Nanobody design against a bacterial quercetin 2,3-dioxygenase

The target is a bacterial quercetin 2,3-dioxygenase, an enzyme that breaks down the flavonol quercetin. Its binding site combines strands and loops, with aromatic and charged side chains close together.

Target sequence: MSPFRKPGRLGEGRGGTHLCPDGREKPMKTTIRKADERGAANFGWLDSRHSFSFGDYFDPAHMGFGPLRVINEDRVAPGGGFPTHPHRDMEIISYVLDGGLAHKDSTGAAGVVRPGDVQRMTAGTGVRHSEFNASDAEPAHFLQIWILPAQTGLEPGYEQKHFTPEELRGRLRLIAAPQGRDGALRIHQDAEVYATRLDRGETIRRPLAEGRGAWVQVARGALNVNGAALSAGDGLAATGPGELIIESAGEAEALLFDMAL

Starting nanobody: EVQLVESGGGLVQPGGSLRLSCTASGMISRNNDMGWYRQAPGNQRELAATIYLGGSTNYADSVKGRFTISRDKNTVYLQMNSLKPEDTAVYYCHLSQLLSFRGNEDYWGQGTQVTVSS

Computed backbone of the complex, before any changes:
Amino acid sequence: MSPFRKPGRLGEGRGGTHLCPDGREKPMKTTIRKADERGAANFGWLDSRHSFSFGDYFDPAHMGFGPLRVINEDRVAPGGGFPTHPHRDMEIISYVLDGGLAHKDSTGAAGVVRPGDVQRMTAGTGVRHSEFNASDAEPAHFLQIWILPAQTGLEPGYEQKHFTPEELRGRLRLIAAPQGRDGALRIHQDAEVYATRLDRGETIRRPLAEGRGAWVQVARGALNVNGAALSAGDGLAATGPGELIIESAGEAEALLFDMAL
Amino acid sequence: EVQLVESGGGLVQPGGSLRLSCTASGMISRNNDMGWYRQAPGNQRELAATIYLGGSTNYADSVKGRFTISRDKNTVYLQMNSLKPEDTAVYYCHLSQLLSFRGNEDYWGQGTQVTVSS
Repeated sequence: MSPFRKPGRLGEGRGGTHLCPDGREKPMKTTIRKADERGAANFGWLDSRHSFSFGDYFDPAHMGFGPLRVINEDRVAPGGGFPTHPHRDMEIISYVLDGGLAHKDSTGAAGVVRPGDVQRMTAGTGVRHSEFNASDAEPAHFLQIWILPAQTGLEPGYEQKHFTPEELRGRLRLIAAPQGRDGALRIHQDAEVYATRLDRGETIRRPLAEGRGAWVQVARGALNVNGAALSAGDGLAATGPGELIIESAGEAEALLFDMAL
Repeated sequence: EVQLVESGGGLVQPGGSLRLSCTASGMISRNNDMGWYRQAPGNQRELAATIYLGGSTNYADSVKGRFTISRDKNTVYLQMNSLKPEDTAVYYCHLSQLLSFRGNEDYWGQGTQVTVSS
């Protein structure tokens, strides 16, 4: 027996109502970005998939989401890499899934990003850098993420931190935030980036505030997000307010971006 | 080769308005951002406003609420209202192209003078 259909009834003293006829809140708006519909580039040494318009790939329906401008899933052959090139006024995050990505830049910074490491580069007034597969024997697999800065002309900077699998297990681990709280990397935008590893039976619930958008990027495995099935390479955009419910029936790894829109 | 041609500068009284425009031509990637920077005498060039691919914008704090950037294809506009003497500067059109592993390529116009004086 269905009890409901009480107009304006849930929380007696609550303001504003967006209710369906059966008493539930309106579903949060979501849009799926399918992995196999992404842009693609292959230069022999690089196999890249673009969630948004990038390089020679242009699709007016997929030009970014809020300040999130680029999510490229890259596979770089042993010995391959990106020769020295410039960036300006961009927050760039590297998230390595397999292998290692070596970096050297014009500020004198150098290092290697491996699984569990997350690197942020603030390009600001200008940086030239190169990025190469750290191995001459094994491929590198990583996500390259560009987030628009809140201000241009920032001083260039570089930061790298390590996050263990245990830190990611069964929860959203903050890996980047405007002030770098909770051991996260600092990024210069009103955006929070989380990483997670989910196993069978694990569920994450996260509220999404009004004025915020979320992007869920599946890096490995498969997830359901608010009933939508996503597999590796898929993304989901959601616009608040509402609740994200992320579930897995097996091993999965994902990123969640929570951003001002 | 990308070329940027600005127009719309001039002399205006405090509280007045001007509209700048800039048209980009040449070999322009469809994945580009456009904007306006300004440089007052003795100062470094600084951002006034940018409009990104997809339409989002970024404004310097000093101009928020008074300036509005907009774009129609390869032409970018800056509507400048409630102008103050401190807005006096050469305004430069800027275009940044998002190229795969080549990073950002930046192009600049020749500049147009805006003078706010009684």

Residues are numbered sequentially along each chain, not by an antibody scheme. All structures and outcomes here are computed predictions, untested by experiment.

At the start, the nanobody's CDR1 lay along target residues S53 to F58, CDR2 met target M63, R69 and L148, and CDR3 reached target F43, F82, W146 and the P86 to R88 stretch. Each design changed one binder residue in the reference, meaning the best design up to that point.

1. L53M changed a CDR2 leucine that rested against target M63 and R69. The result was a predicted gain, and it became the reference. Methionine kept both contacts and added target S53, although binder N31 lost target F54. The longer, more flexible side chain probably fitted this surface more easily.

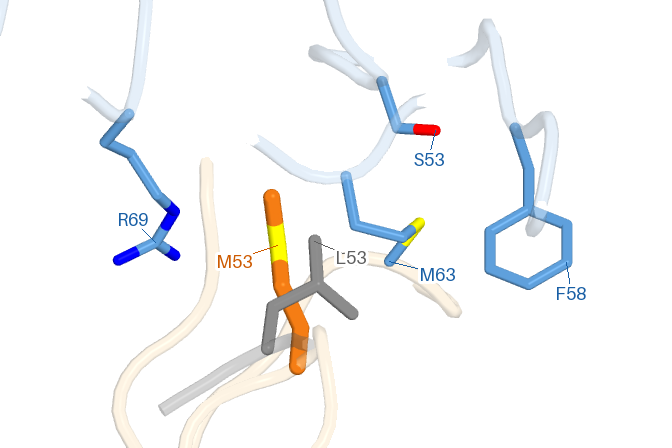
L53M beside target S53, F58, M63 and R69, with the old side chain gray, the new one orange and target residues blue. Here and below, any dashes link polar atoms that lie close in one sampled model; the text goes by what most predictions agree on, which may be fewer bonds.

2. Y52I replaced the neighboring tyrosine, which lay against target L148. This design was far inferior by the score. Isoleucine touched target M63 instead and the nanobody shifted, with binder M53 leaving target S53 and R69 for F58. A short, branched side chain may have lacked the reach needed here.

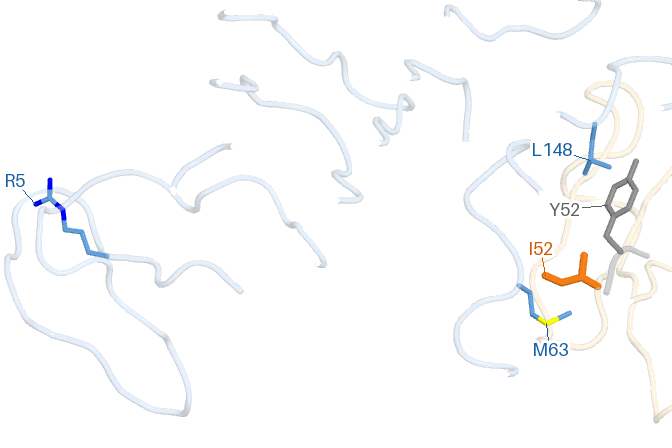
Y52I with target M63 and L148.

3. G103R added a side chain to a CDR3 glycine that grazed target H85, P86, H87 and W146. A large predicted loss followed. The nanobody could no longer be placed with confidence, suggesting that there was little room for a side chain.

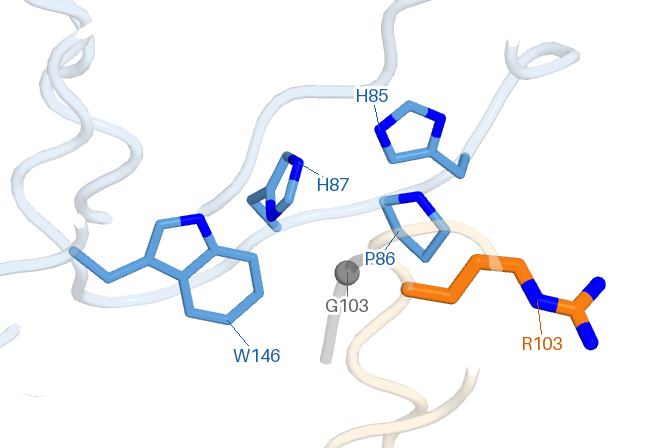
G103R with target H85, P86, H87 and W146.

4. G103L put leucine at the same lightly touching position. It too was far inferior by the score. Leucine met target H85, but binder L99 lost target P86, and binder F101 exchanged target F82 and P83 for W45. The extra bulk seems to have displaced the surrounding loop.

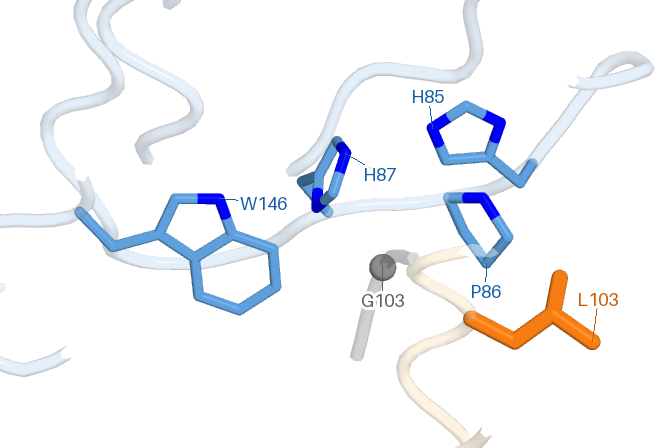
G103L with target H85, P86, H87 and W146.

5. N104W changed a CDR3 asparagine that was hydrogen-bonded to the backbone of target P86 and R88. The outcome was a predicted loss. Tryptophan lay against target R69, H87 and W146, but the hydrogen bonds disappeared. Nonpolar contact was apparently a poor substitute for that polar pairing.

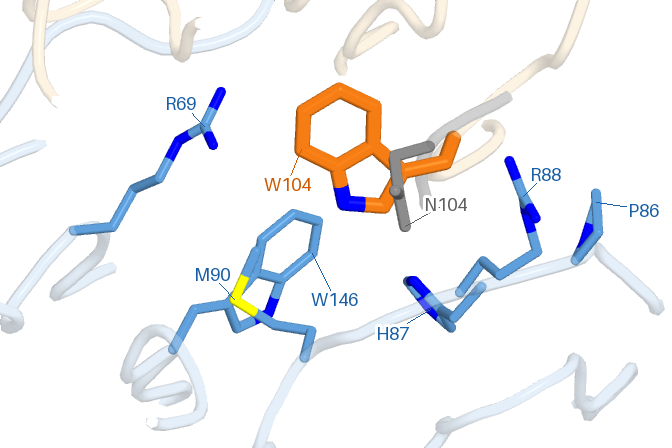
N104W with target R69, P86, H87, R88 and W146.

6. R30H swapped a CDR1 arginine resting on target F58. By the score, this design was inferior. Histidine still touched F58, while over in CDR3, binder R102 lost its salt bridge to target D74 and its contact with F82. The local contacts did not explain that distant effect.

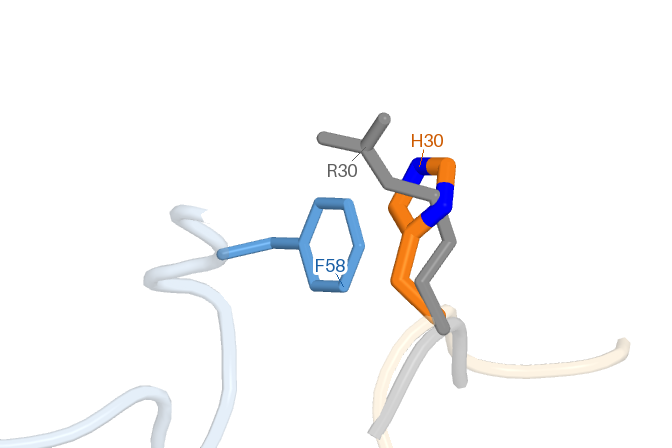
R30H with target F58.

7. Y52R returned to the tyrosine that touched target L148. It brought a predicted gain and was carried forward with L53M. Arginine lay along target M63 and G64 and hydrogen-bonded to the backbone of G66, while binder M53 traded its earlier partners for target F58. A long, slender hydrogen-bond donor probably suited this loop's exposed backbone, despite the like charge of target R69 nearby.

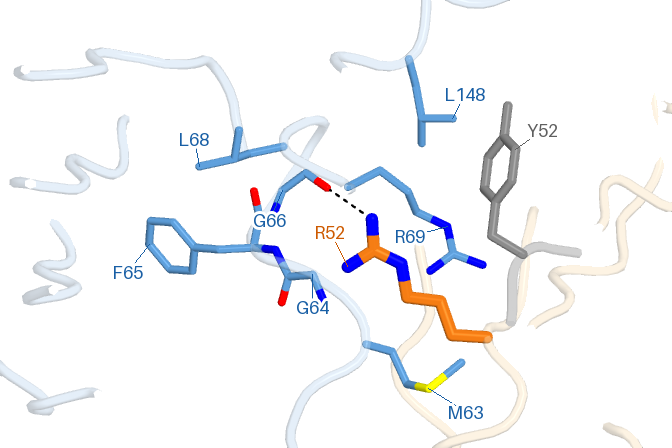
Y52R with target M63, G64, G66, R69 and L148.

8. N32L altered a CDR1 asparagine that only brushed target M63. This gave a predicted loss. Leucine made just glancing contact with target M63 and R69, and binder N104 and E105 lost a backbone hydrogen bond and a salt bridge, respectively, to target R88. The asparagine may have helped support the binder's loops.

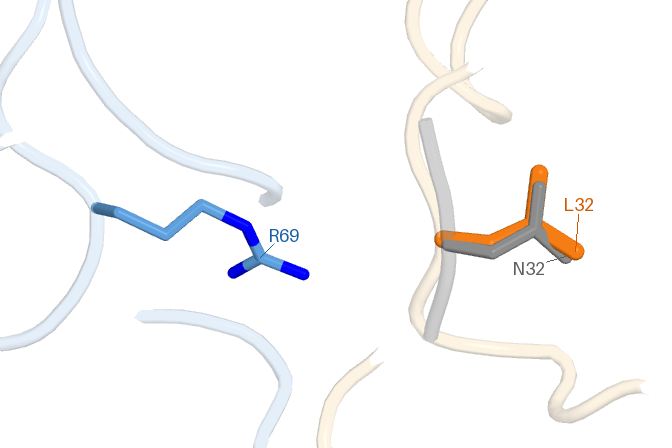
N32L with target R69.

9. R52W replaced the arginine that touched target M63 and G64 and bonded to the G66 backbone. The predicted loss was large, and no reliable binding arrangement emerged. The broad, rigid indole presumably could neither fit as tyrosine had nor reach the backbone as arginine did.

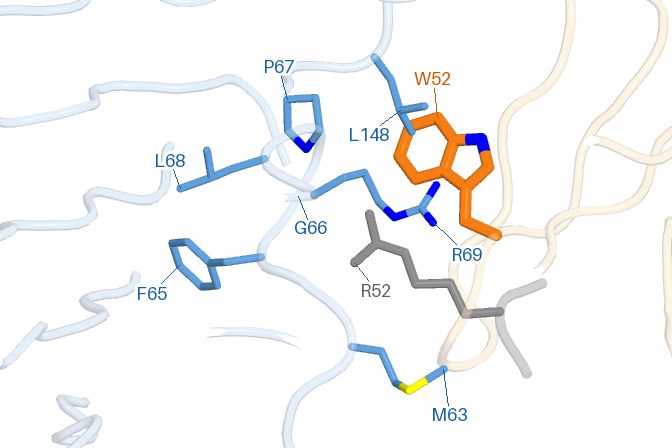
R52W with target M63, G66, R69 and L148.

10. L99D put a negative charge in place of a CDR3 leucine lying on target P86. The design proved far inferior by the score. Aspartate only skimmed target G55 and P86, and binder N104 lost its contact with target M90 and a backbone bond to R88. A carboxylate was probably ill suited to covering a nonpolar proline ring.

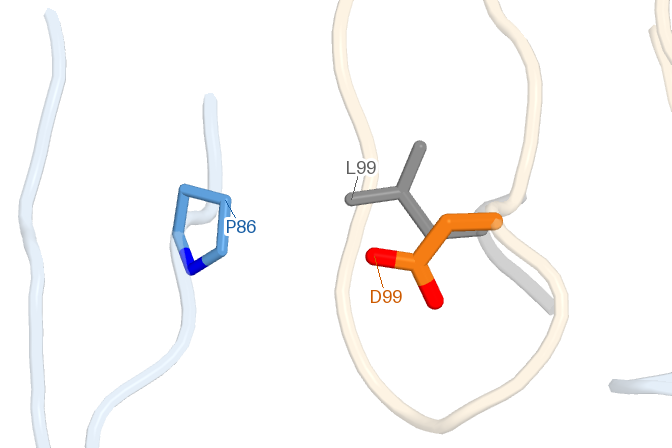
L99D with target P86.

11. N104L changed an asparagine that by now hydrogen-bonded to target P86, H87 and R88 and touched M90 and W146. A large predicted loss resulted, with no dependable placement of the nanobody. Leucine is similar in size but has no amide, so, as with tryptophan, missing polar bonds were the likely cause.

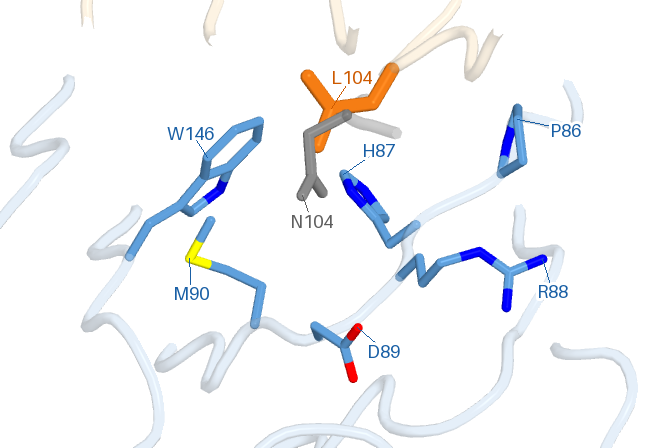
N104L with target P86, H87, R88, M90 and W146.

12. S96L enlarged a CDR3 serine that had no consistent contact with the target. This design was superior by the score and became the reference, retaining both CDR2 changes. Leucine reached target M90, and binder D106 gained a hydrogen bond from its backbone to target R88, though binder E105 lost its salt bridge there. Filling a modest gap beside the methionine probably accounted for the gain.

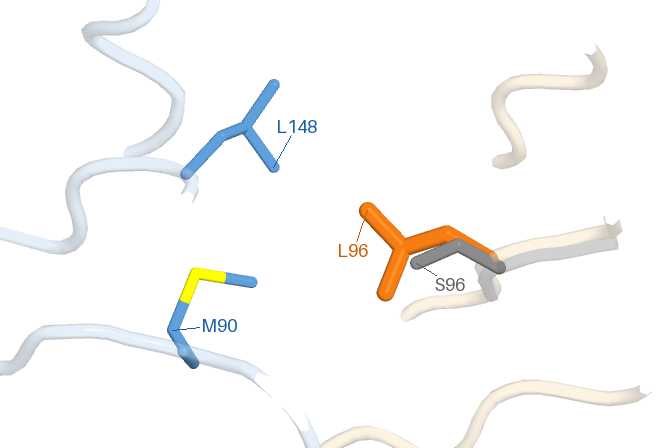
S96L with target M90 and L148.

13. L96W further enlarged the residue now touching target M90. It produced a large predicted loss. Tryptophan contacted target R69, M90 and W146, but the salt bridge from binder D33 to target R69 broke, and binder L98 lost R69 as well. The ring likely overfilled the space and disturbed its neighbors.

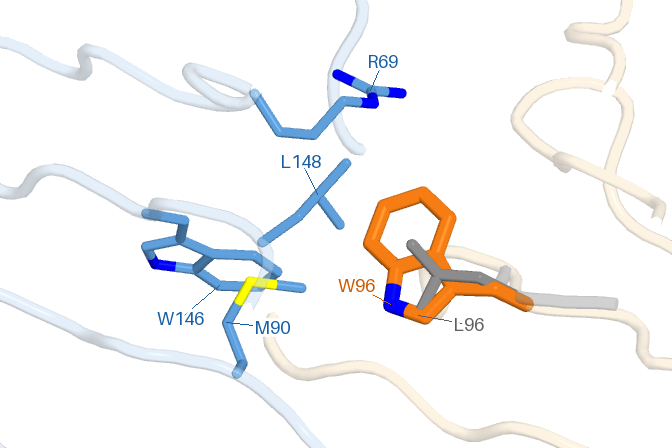
L96W with target R69, M90 and W146.

14. Y107H changed a CDR3 tyrosine in faint contact with target R88. The score was essentially unchanged, and the reference stood. Histidine made no lasting target contact, consistent with a peripheral position.

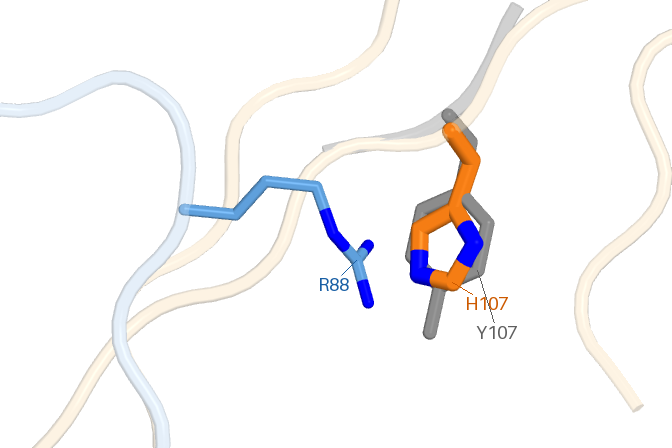
Y107H with target R88.

15. G103L was tested on the current reference, where the glycine still grazed target H85, P86, H87 and W146. Again the predicted loss was large. Leucine now sat on target P86, while binder L99 lost that contact and binder F101 lost target F82. New framework hydrogen bonds to target A150 and T152 evidently did not make up for the apparent crowding.

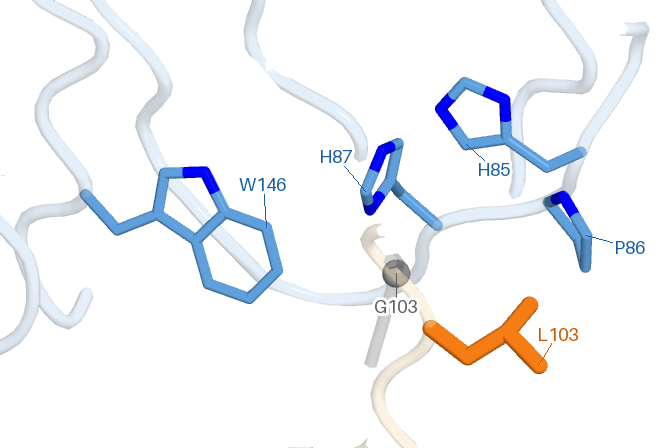
G103L with target H85, P86, H87 and W146.

16. R102P removed a CDR3 arginine that formed salt bridges with target D74 and E131, hydrogen-bonded to Q144 and touched F82 and H85. The design came out inferior by the score. Proline kept the two ring contacts but none of the polar ones, suggesting that this acidic patch favored a positive partner.

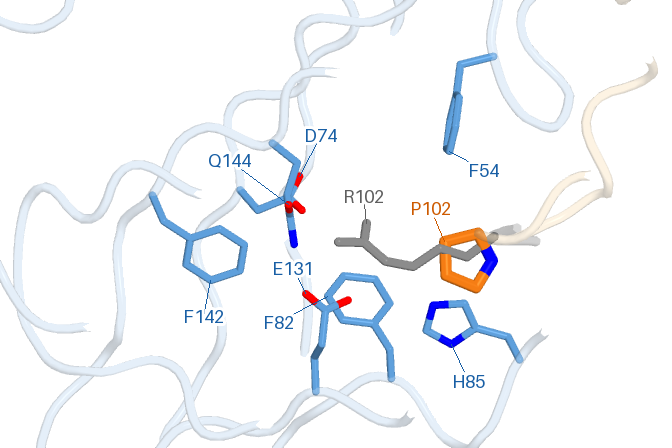
R102P with target D74, F82, H85, E131 and Q144.

17. N31R lengthened a CDR1 asparagine that touched target S53 and hydrogen-bonded to the backbone of G55 and Y57. This was a predicted loss. Arginine spread over target S53, F54 and G55 and kept the G55 bond, but not the one to Y57. The compact asparagine probably matched the loop's backbone better.

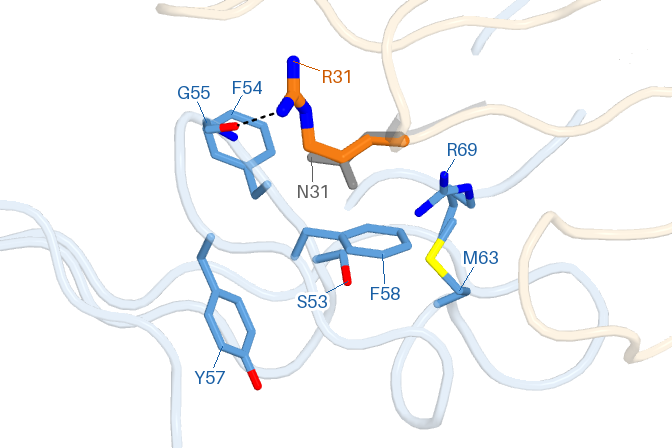
N31R with target S53, F54, G55 and Y57.

The best design overall was design 12, carrying Y52R+L53M+S96L. It was far superior to the start by the score, and its interface was predicted with confidence.

Final sequence: EVQLVESGGGLVQPGGSLRLSCTASGMISRNNDMGWYRQAPGNQRELAATIRMGGSTNYADSVKGRFTISRDKNTVYLQMNSLKPEDTAVYYCHLLQLLSFRGNEDYWGQGTQVTVSS

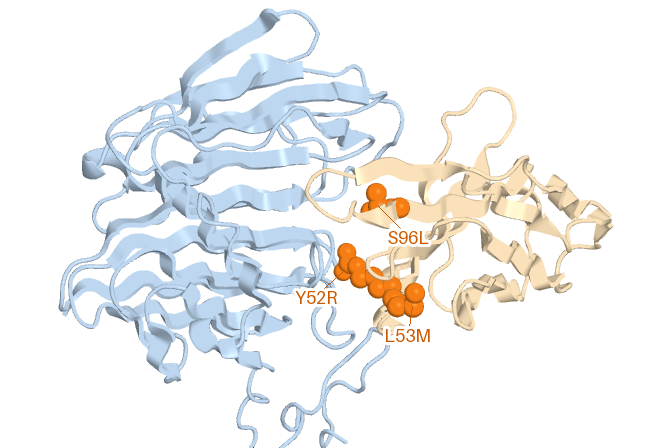
The final complex, with the target pale blue, the binder pale orange and side chains that differ from the start as orange spheres.

For this target, the predictions favor a CDR3 that combines specific polar bonds with moderately sized nonpolar side chains. That means binder N104 along target P86 to R88, binder R102 at target D74 and E131, and leucines at binder 96 and 99 against target M90 and P86. Binder 103 is best left as glycine. Binder F101, among target F43, W45, F82 and P83, and binder L98, against target F54, R69 and W146, also carry the modelled interface, though neither was varied.

Elsewhere, the predictions favor arginine at binder 52 reaching the target G66 backbone, methionine at 53, arginine at 30 and asparagines at 31 and 32, with the salt bridge from binder D33 to target R69 intact. They disfavor tryptophan at binder 52, 96 or 104, isoleucine at 52, a negative charge at 99, and exchanging an established hydrogen bond or salt bridge for nonpolar contact.